The starting design is an 87-residue minibinder that sits with its strands and loops against a loop-rich face of its target, a LysM domain-containing protein from Eubacteriales.

Target: MKYTIKKGDTLARISYRFKTPLKSIIYANNITSPDTINVGDTIIIPDEQDNPFAIEIITKNRILKLLSNDKVLKEYSVAVGKPSTPTPKGSWTIIKKGLWGEQFGGYFMQLSVPWGIYGIHGTNKPWSIGTRASNGCIRMYSNQAAEVYSIIPLNTPVLIY

Starting design: GLSPRKIRQLKRIAARLLKQRGFNAKVLSVKLSPKDADEDDSIFDELQQGEDLNLDVTADSDGEEIDFGLDVTKDENGKLQYQIALA

A model of the two together, with the target as the first chain:
């Protein structure tokens, strides 16, 4: 949604009011100092409709890029699928987000792959990050999965190549 | 915690889904995720459309333990649907 800053607003209060994590609002609006918002400014509060985020996953390099407004915000090392169970290349979206068990590091972001459940998730196997070790999912360090989980809304595009 | 009857039912479902995926595996355990560990069988009846209930599954395949998720959702008719997620 688009929101116009009113007198007395802070990003923290907006985050609480709209149940949207502060980092998501900061990254969506390229805010370099959270304390510099001005009354009358229009900001994006990320949701499925107004979603500036995208994910690119480069399977050769085992890297996940988080983008906002077509600019790379962060890069994360990931594990991808073994050669026998490859991570599905293609253009997908995040269709569900869930709090999953310890094997998934607590966080699961499901891709729109039509032939199986594939996702971006945390892991209880952090030693596997940076390798081709999964059965097709994308593993992240669990704290980094939590961060991406909190930032992106549903329907975030995911390009895997 | 889940009843022994529910655990046996979930193990049979997980084993069937693993076999459909081509795994020759024996399911060893099925557990609610830690955030739900104190819930009982009613959590399945309370599941709403659009929500997932994910269980931690451990199986033995050719002498090695493998971990995966059993994902439970509710369809348009209120019927539970089950899928496996390989980690």
């Amino acid at each position: 949604m688009k929101y116009t800053i009113k007198k007395g607003d802070t990003l923290a209060r907006i985050s609480y009011r709209f149940k949207t994590p502060l980092k998501s609002i900061i990254y969506a609006n390229n805010i370099t100092s959270p304390d510099t918002i001005n009354v009358g400014d229009t900001i994006i509060i990320p949701d499925e409709q107004d979603n500036p985020f995208a994910i690119e996953i480069i399977t050769k390099n085992r890297i996940l890029k988080l983008l906002s407004n077509d600019k790379v915000l962060k890069e994360y090392s990931v594990a991808v699928g073994k050669p026998s169970t490859p991570t599905p290349k293609g253009s997908w979206t995040i269709i569900k987000k869930g709090l999953w068990g310890e094997q998934f590091g607590g966080y699961f972001m499901q891709l729109s792959v039509p032939w199986g459940i594939y996702g971006i998730h945390g892991t209880n196997k952090p030693w596997s990050i940076g390798t081709r070790a999964s059965n097709g999912c994308i593993r992240m360090y669990s704290n980094q999965a939590a961060e991406v989980y909190s930032i992106i809304p549903l329907n975030t595009p995911v390009l895997i190549y | 915690g889940l009843s022994p009857r529910k655990i046996r039912q979930l193990k049979r479902i997980a084993a069937r889904l693993l076999k459909q995926r081509g795994f020759n595996a024996k399911v060893l355990s099925v557990k609610l995720s830690p955030k739900d560990a104190d819930e009982d069988d009613s959590i399945f009846d309370e599941l709403q459309q659009g929500e997932d209930l994910n269980l931690d599954v451990t199986a033995d395949s050719d002498g090695e333990e493998i971990d995966f998720g059993l994902d439970v959702t509710k369809d348009e008719n209120g019927k539970l649907q089950y899928q496996i997620a390989l980690a």

Binder Asn54, Asp71 and Ala85 gather around target Trp100, and the binder's terminal Ala87 rests on target Phe104. Salt bridges join binder Asp52 to target Lys96 and binder Asp67 to target Lys125. All structures and outcomes here are computed, not measured: each complex is predicted and then assessed at its interface.

Round 1 combines V57S, G69Y and A85N, and the variant underperforms the start in silico. Originally, binder Val57 has a backbone hydrogen bond to target Gln103, Gly69 grazes target Gln103 and Phe104, and Ala85 lies against target Trp100 and Ile117. The variant cannot be placed reliably, so its contacts are unknown and no single edit can be blamed.

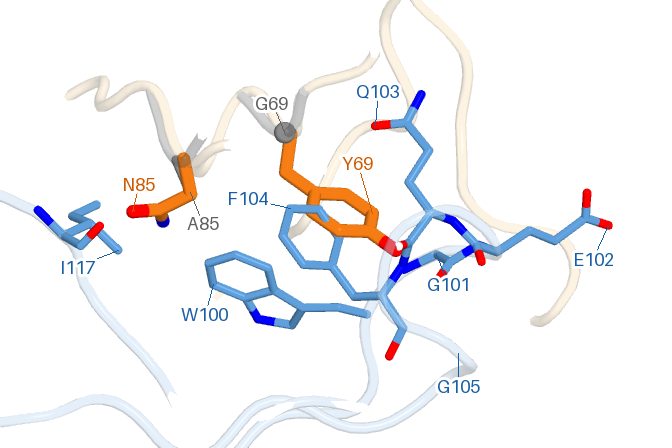
G69Y and A85N overlaid on the starting pose near target Trp100, Phe104 and Ile117, with old side chains gray, new ones orange and target residues blue. Dashes in these pictures mark polar contacts in a single prediction; the text counts only contacts that most of the models share.

Round 2, A87Y, also underperforms. The binder's alanine touches target Phe104 and pairs its backbone with that of target Asn135. With tyrosine there is no dependable pose, so contacts cannot explain the loss.

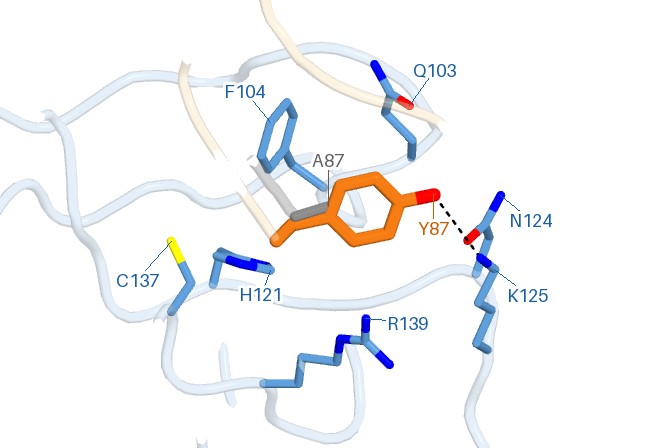
A87Y near target Gln103, Phe104, His121 and Arg139.

Round 3 makes N54L, A85M and L86E together and underperforms by a wide margin. The replaced binder residues contact target Trp100, Ile117 and Asn135 between them. Added bulk or charge may disturb that patch, but the new pose is uncertain and the effects cannot be separated.

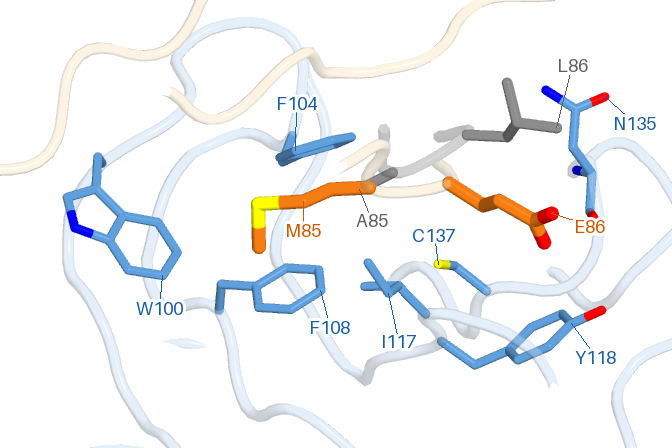
L86E and A85M near target Trp100, Ile117 and Asn135.

In round 4, A85N alone underperforms heavily in silico. The binder's small methyl group, tucked against target Trp100 and Ile117, becomes a larger polar amide, and no clear pose results. This hydrophobic spot probably offers an amide too little room or no hydrogen-bond partner.

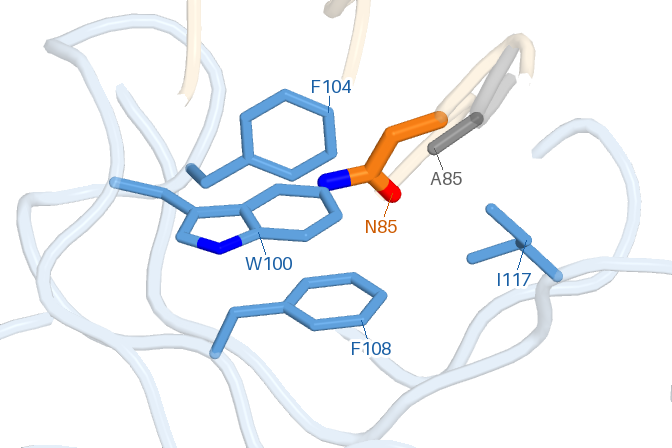
A85N overlaid on the starting pose, with target Trp100, Phe104, Phe108 and Ile117.

Round 5 tries V57F, which performs on a par with the start. Binder residue 57 bonds to target Gln103 through its backbone, as both valine and phenylalanine can. A new salt bridge from binder Lys31 to target Glu102 brings no evident benefit.

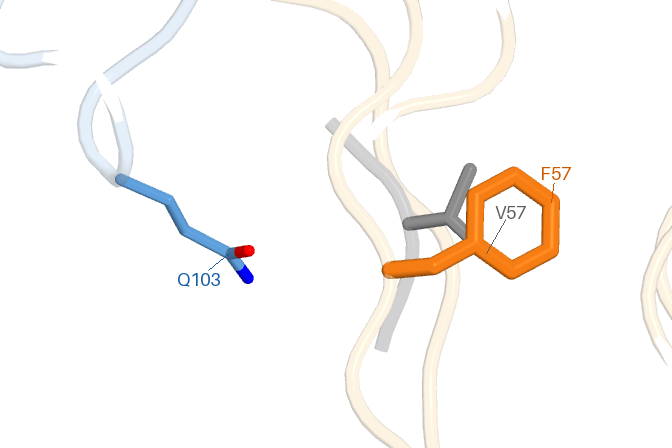
V57F beside target Gln103.

K35W, in round 6, leaves performance about level. The binder's lysine touches target Leu99, while tryptophan also reaches target Trp100 and Gly106 and hydrogen-bonds to the Trp100 backbone. The extra contact does not translate into a predicted gain.

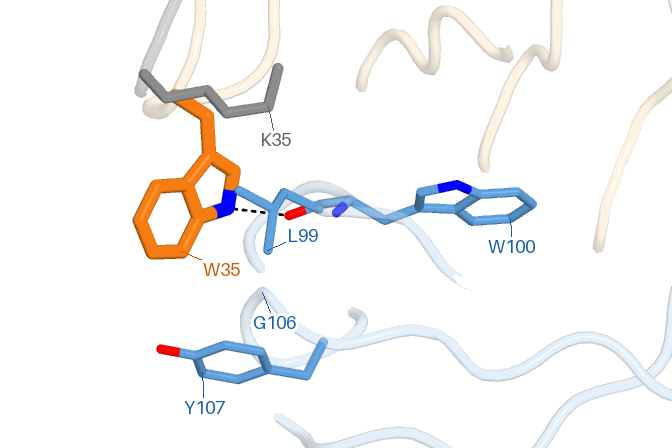
K35W with target Leu99, Trp100 and Gly106.

Round 7 tests K35F and again roughly matches the start. Phenylalanine covers the same target residues as tryptophan without the hydrogen bond, and binder Asp56 comes close to the like-charged target Glu102. Neither aromatic ring appears to offer much over lysine here.

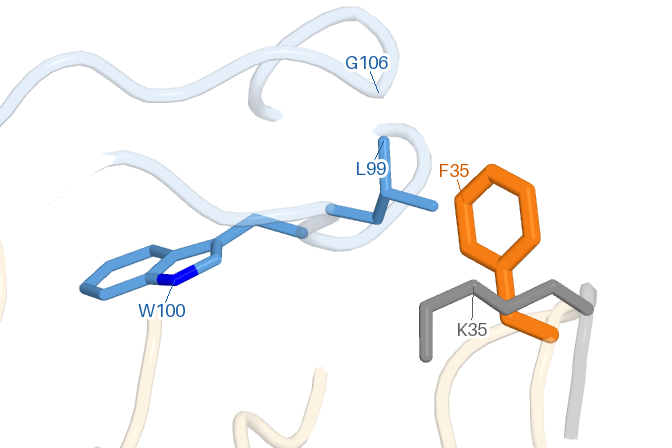
K35F with target Leu99, Trp100 and Gly106.

With N54L alone, round 8 underperforms in silico. Binder Asn54 lies against target Trp100, a seemingly good neighbor for leucine, yet the variant finds no reliable placement. The amide's polarity or shape may matter here.

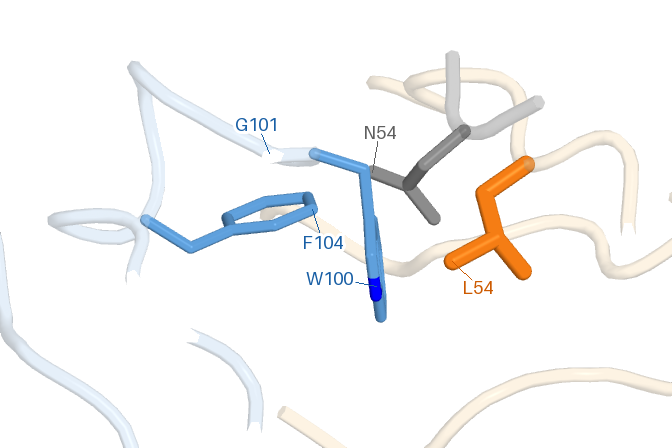
N54L near target Trp100, Gly101 and Phe104.

Round 9 introduces D67Y, which underperforms, leaving the start as the current lead. Binder Asp67 contacts target Gln103 and pairs with the positive charge of target Lys125. Neutral tyrosine cannot form that salt bridge, a plausible cause, although the variant's pose is unresolved.

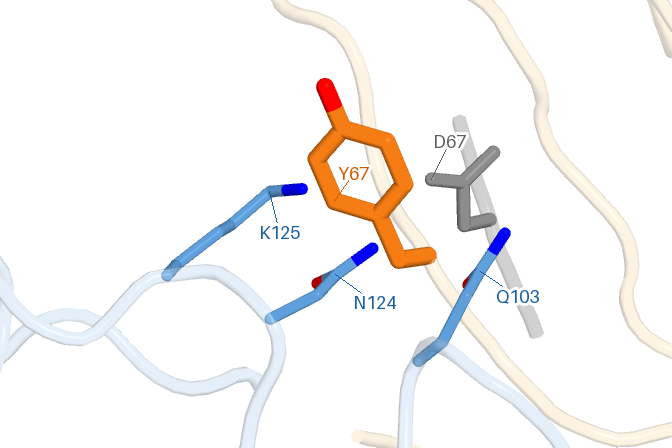
D67Y near target Gln103, Asn124 and Lys125.

Round 10 introduces L86H, which outperforms the start by a wide margin in silico. The binder's leucine simply leans on target Asn135. Histidine keeps that contact, hydrogen-bonds to the Asn135 backbone and meets target Tyr118, while its own backbone pairs with that of target Ile117. A ring that can both pack and hydrogen-bond seems well suited to these target loops. Binder Phe23 and Phe68 also gain contact with target Thr85 and Asn135, respectively. L86H is carried forward in the current lead.

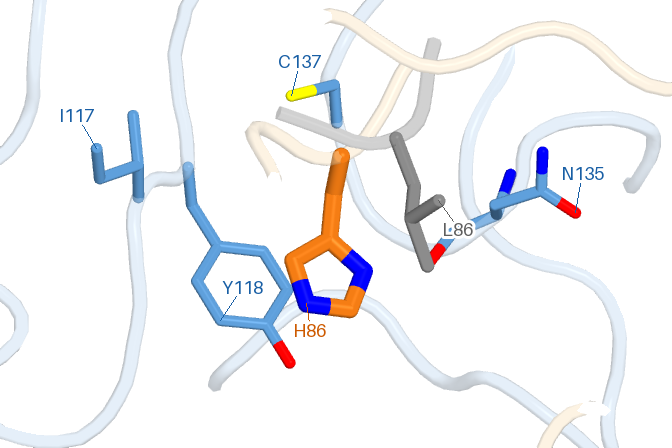
L86H with target Ile117, Tyr118 and Asn135.

Round 11 adds A87Y to the current lead and underperforms it. Binder Tyr87 retains the alanine's contacts, extends to target His121, Lys125 and Arg139, and hydrogen-bonds to target Thr123, Asn124 and the Gln103 backbone. Meanwhile, binder Asp56 loses its hold on target Gly101 and Glu102, and binder Val57 its bond to target Gln103. Fitting the ring may come at a cost along the binder's second strand, though the contacts alone do not settle this. The edit is dropped.

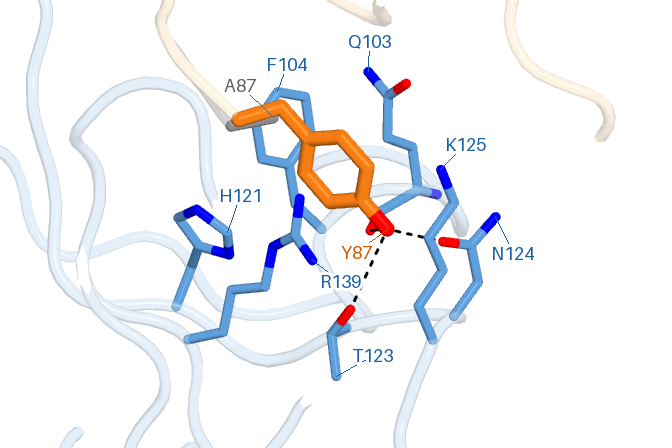
A87Y among target Gln103, Phe104, His121, Thr123 and Asn124.

In round 12, F68S underperforms the current lead severely. Binder Phe68 presses against target Asn135, whereas serine makes only a backbone hydrogen bond to target Gln103. Binder Pro34 also leaves target Glu102, and binder Asp67 loses its hydrogen bond to target Gln103. The large ring probably helps seat this part of the binder.

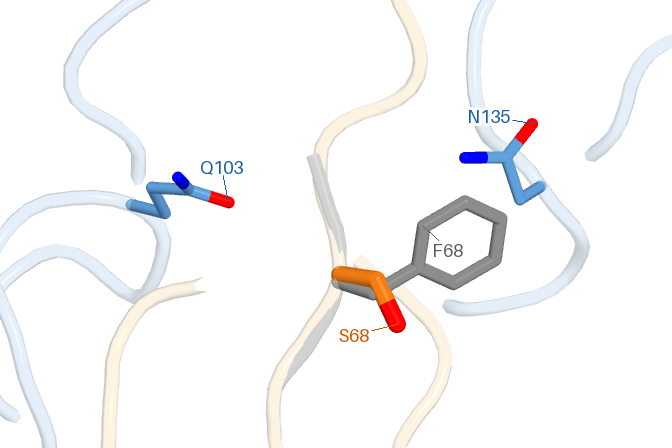
F68S with target Gln103 and Asn135.

Round 13 combines D56H, E64T and D67H, and the result greatly underperforms in silico. In the current lead, binder Asp56 bonds to the target Glu102 backbone, Glu64 just brushes target Lys82, and Asp67 forms the salt bridge to target Lys125. Removing negative charge near those lysines may hurt, but there is no trustworthy pose and no way to apportion the loss.

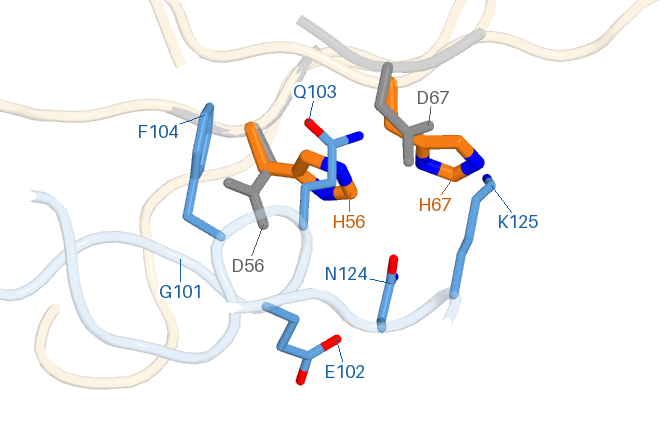
D67H and D56H overlaid on the earlier pose near target Glu102, Gln103 and Lys125.

Round 14 combines Q49E, D71L and A87Y, and the result outperforms the current lead in silico. Binder residue 49 has no stable target contact before or after. Binder Leu71 stays on target Trp100 but gives up the aspartate's contact with target Ile117. Binder Tyr87 makes the same contacts as in round 11, with the same second-strand losses. This time, binder Lys35 engages target Gly101 and Glu102, and binder Asp52 hydrogen-bonds to target Trp100.

Since A87Y alone underperforms, the difference lies with Q49E, D71L or both, possibly acting with the tyrosine. Replacing a charge with a hydrophobic side chain beside target Trp100 is a plausible reason, but no variant isolates it. All three edits join the current lead.

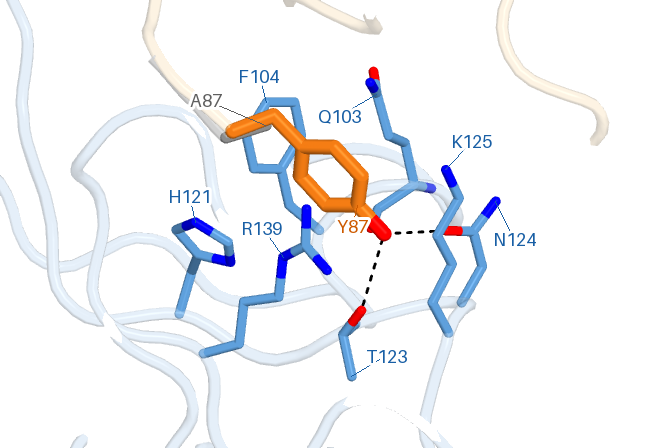
A87Y among target Phe104, His121, Thr123, Asn124 and Arg139.

V57M, in round 15, underperforms the current lead and is not kept. Binder Val57 now has no steady target contact, and methionine only skims target Gln103. Contacts shift around target Leu99 and Gly101, while binder Arg21 and Phe23 let go of target Trp115 and Thr85. The cost may be indirect, through a change in how the binder sits.

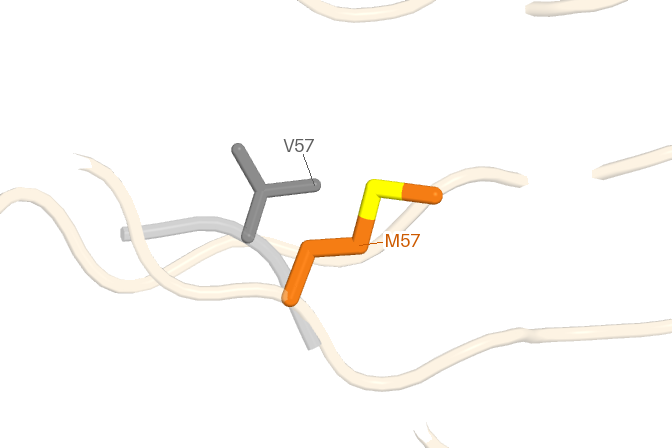
V57M, with no target residue near enough to draw.

The best design overall comes from round 14 and carries Q49E, D71L, L86H and A87Y. It far outperforms the start in silico, and its interface is predicted with confidence.

Final design: GLSPRKIRQLKRIAARLLKQRGFNAKVLSVKLSPKDADEDDSIFDELQEGEDLNLDVTADSDGEEIDFGLLVTKDENGKLQYQIAHY

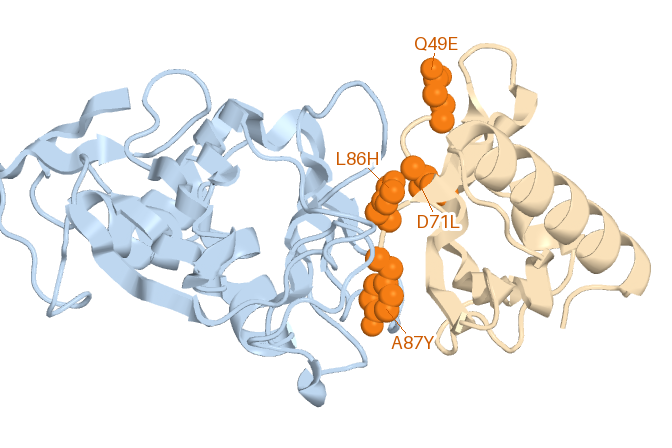
The final complex, with the target pale blue, the binder pale orange and side chains that differ from the start as orange spheres.

Against this target, the predictions favor a binder end that both packs and hydrogen-bonds. The clearest case is histidine at binder position 86, engaging target Ile117, Tyr118 and Asn135. Tyrosine at binder position 87 reaches many target residues but is favored only in company with Q49E and D71L. Around target Trp100, the preferred binder has a small alanine at 85, asparagine at 54 and, less certainly, leucine at 71. It also keeps a bulky phenylalanine at 68 against target Asn135, and acidic side chains facing the target's lysines, with the best evidence for Asp67 opposite target Lys125.

The predictions disfavor asparagine at binder position 85, leucine at 54, serine at 68, methionine at 57 and loss of the charge at 67. Aromatic rings at binder position 35 add contact without advantage, so more contact alone is no reason to expect tighter binding.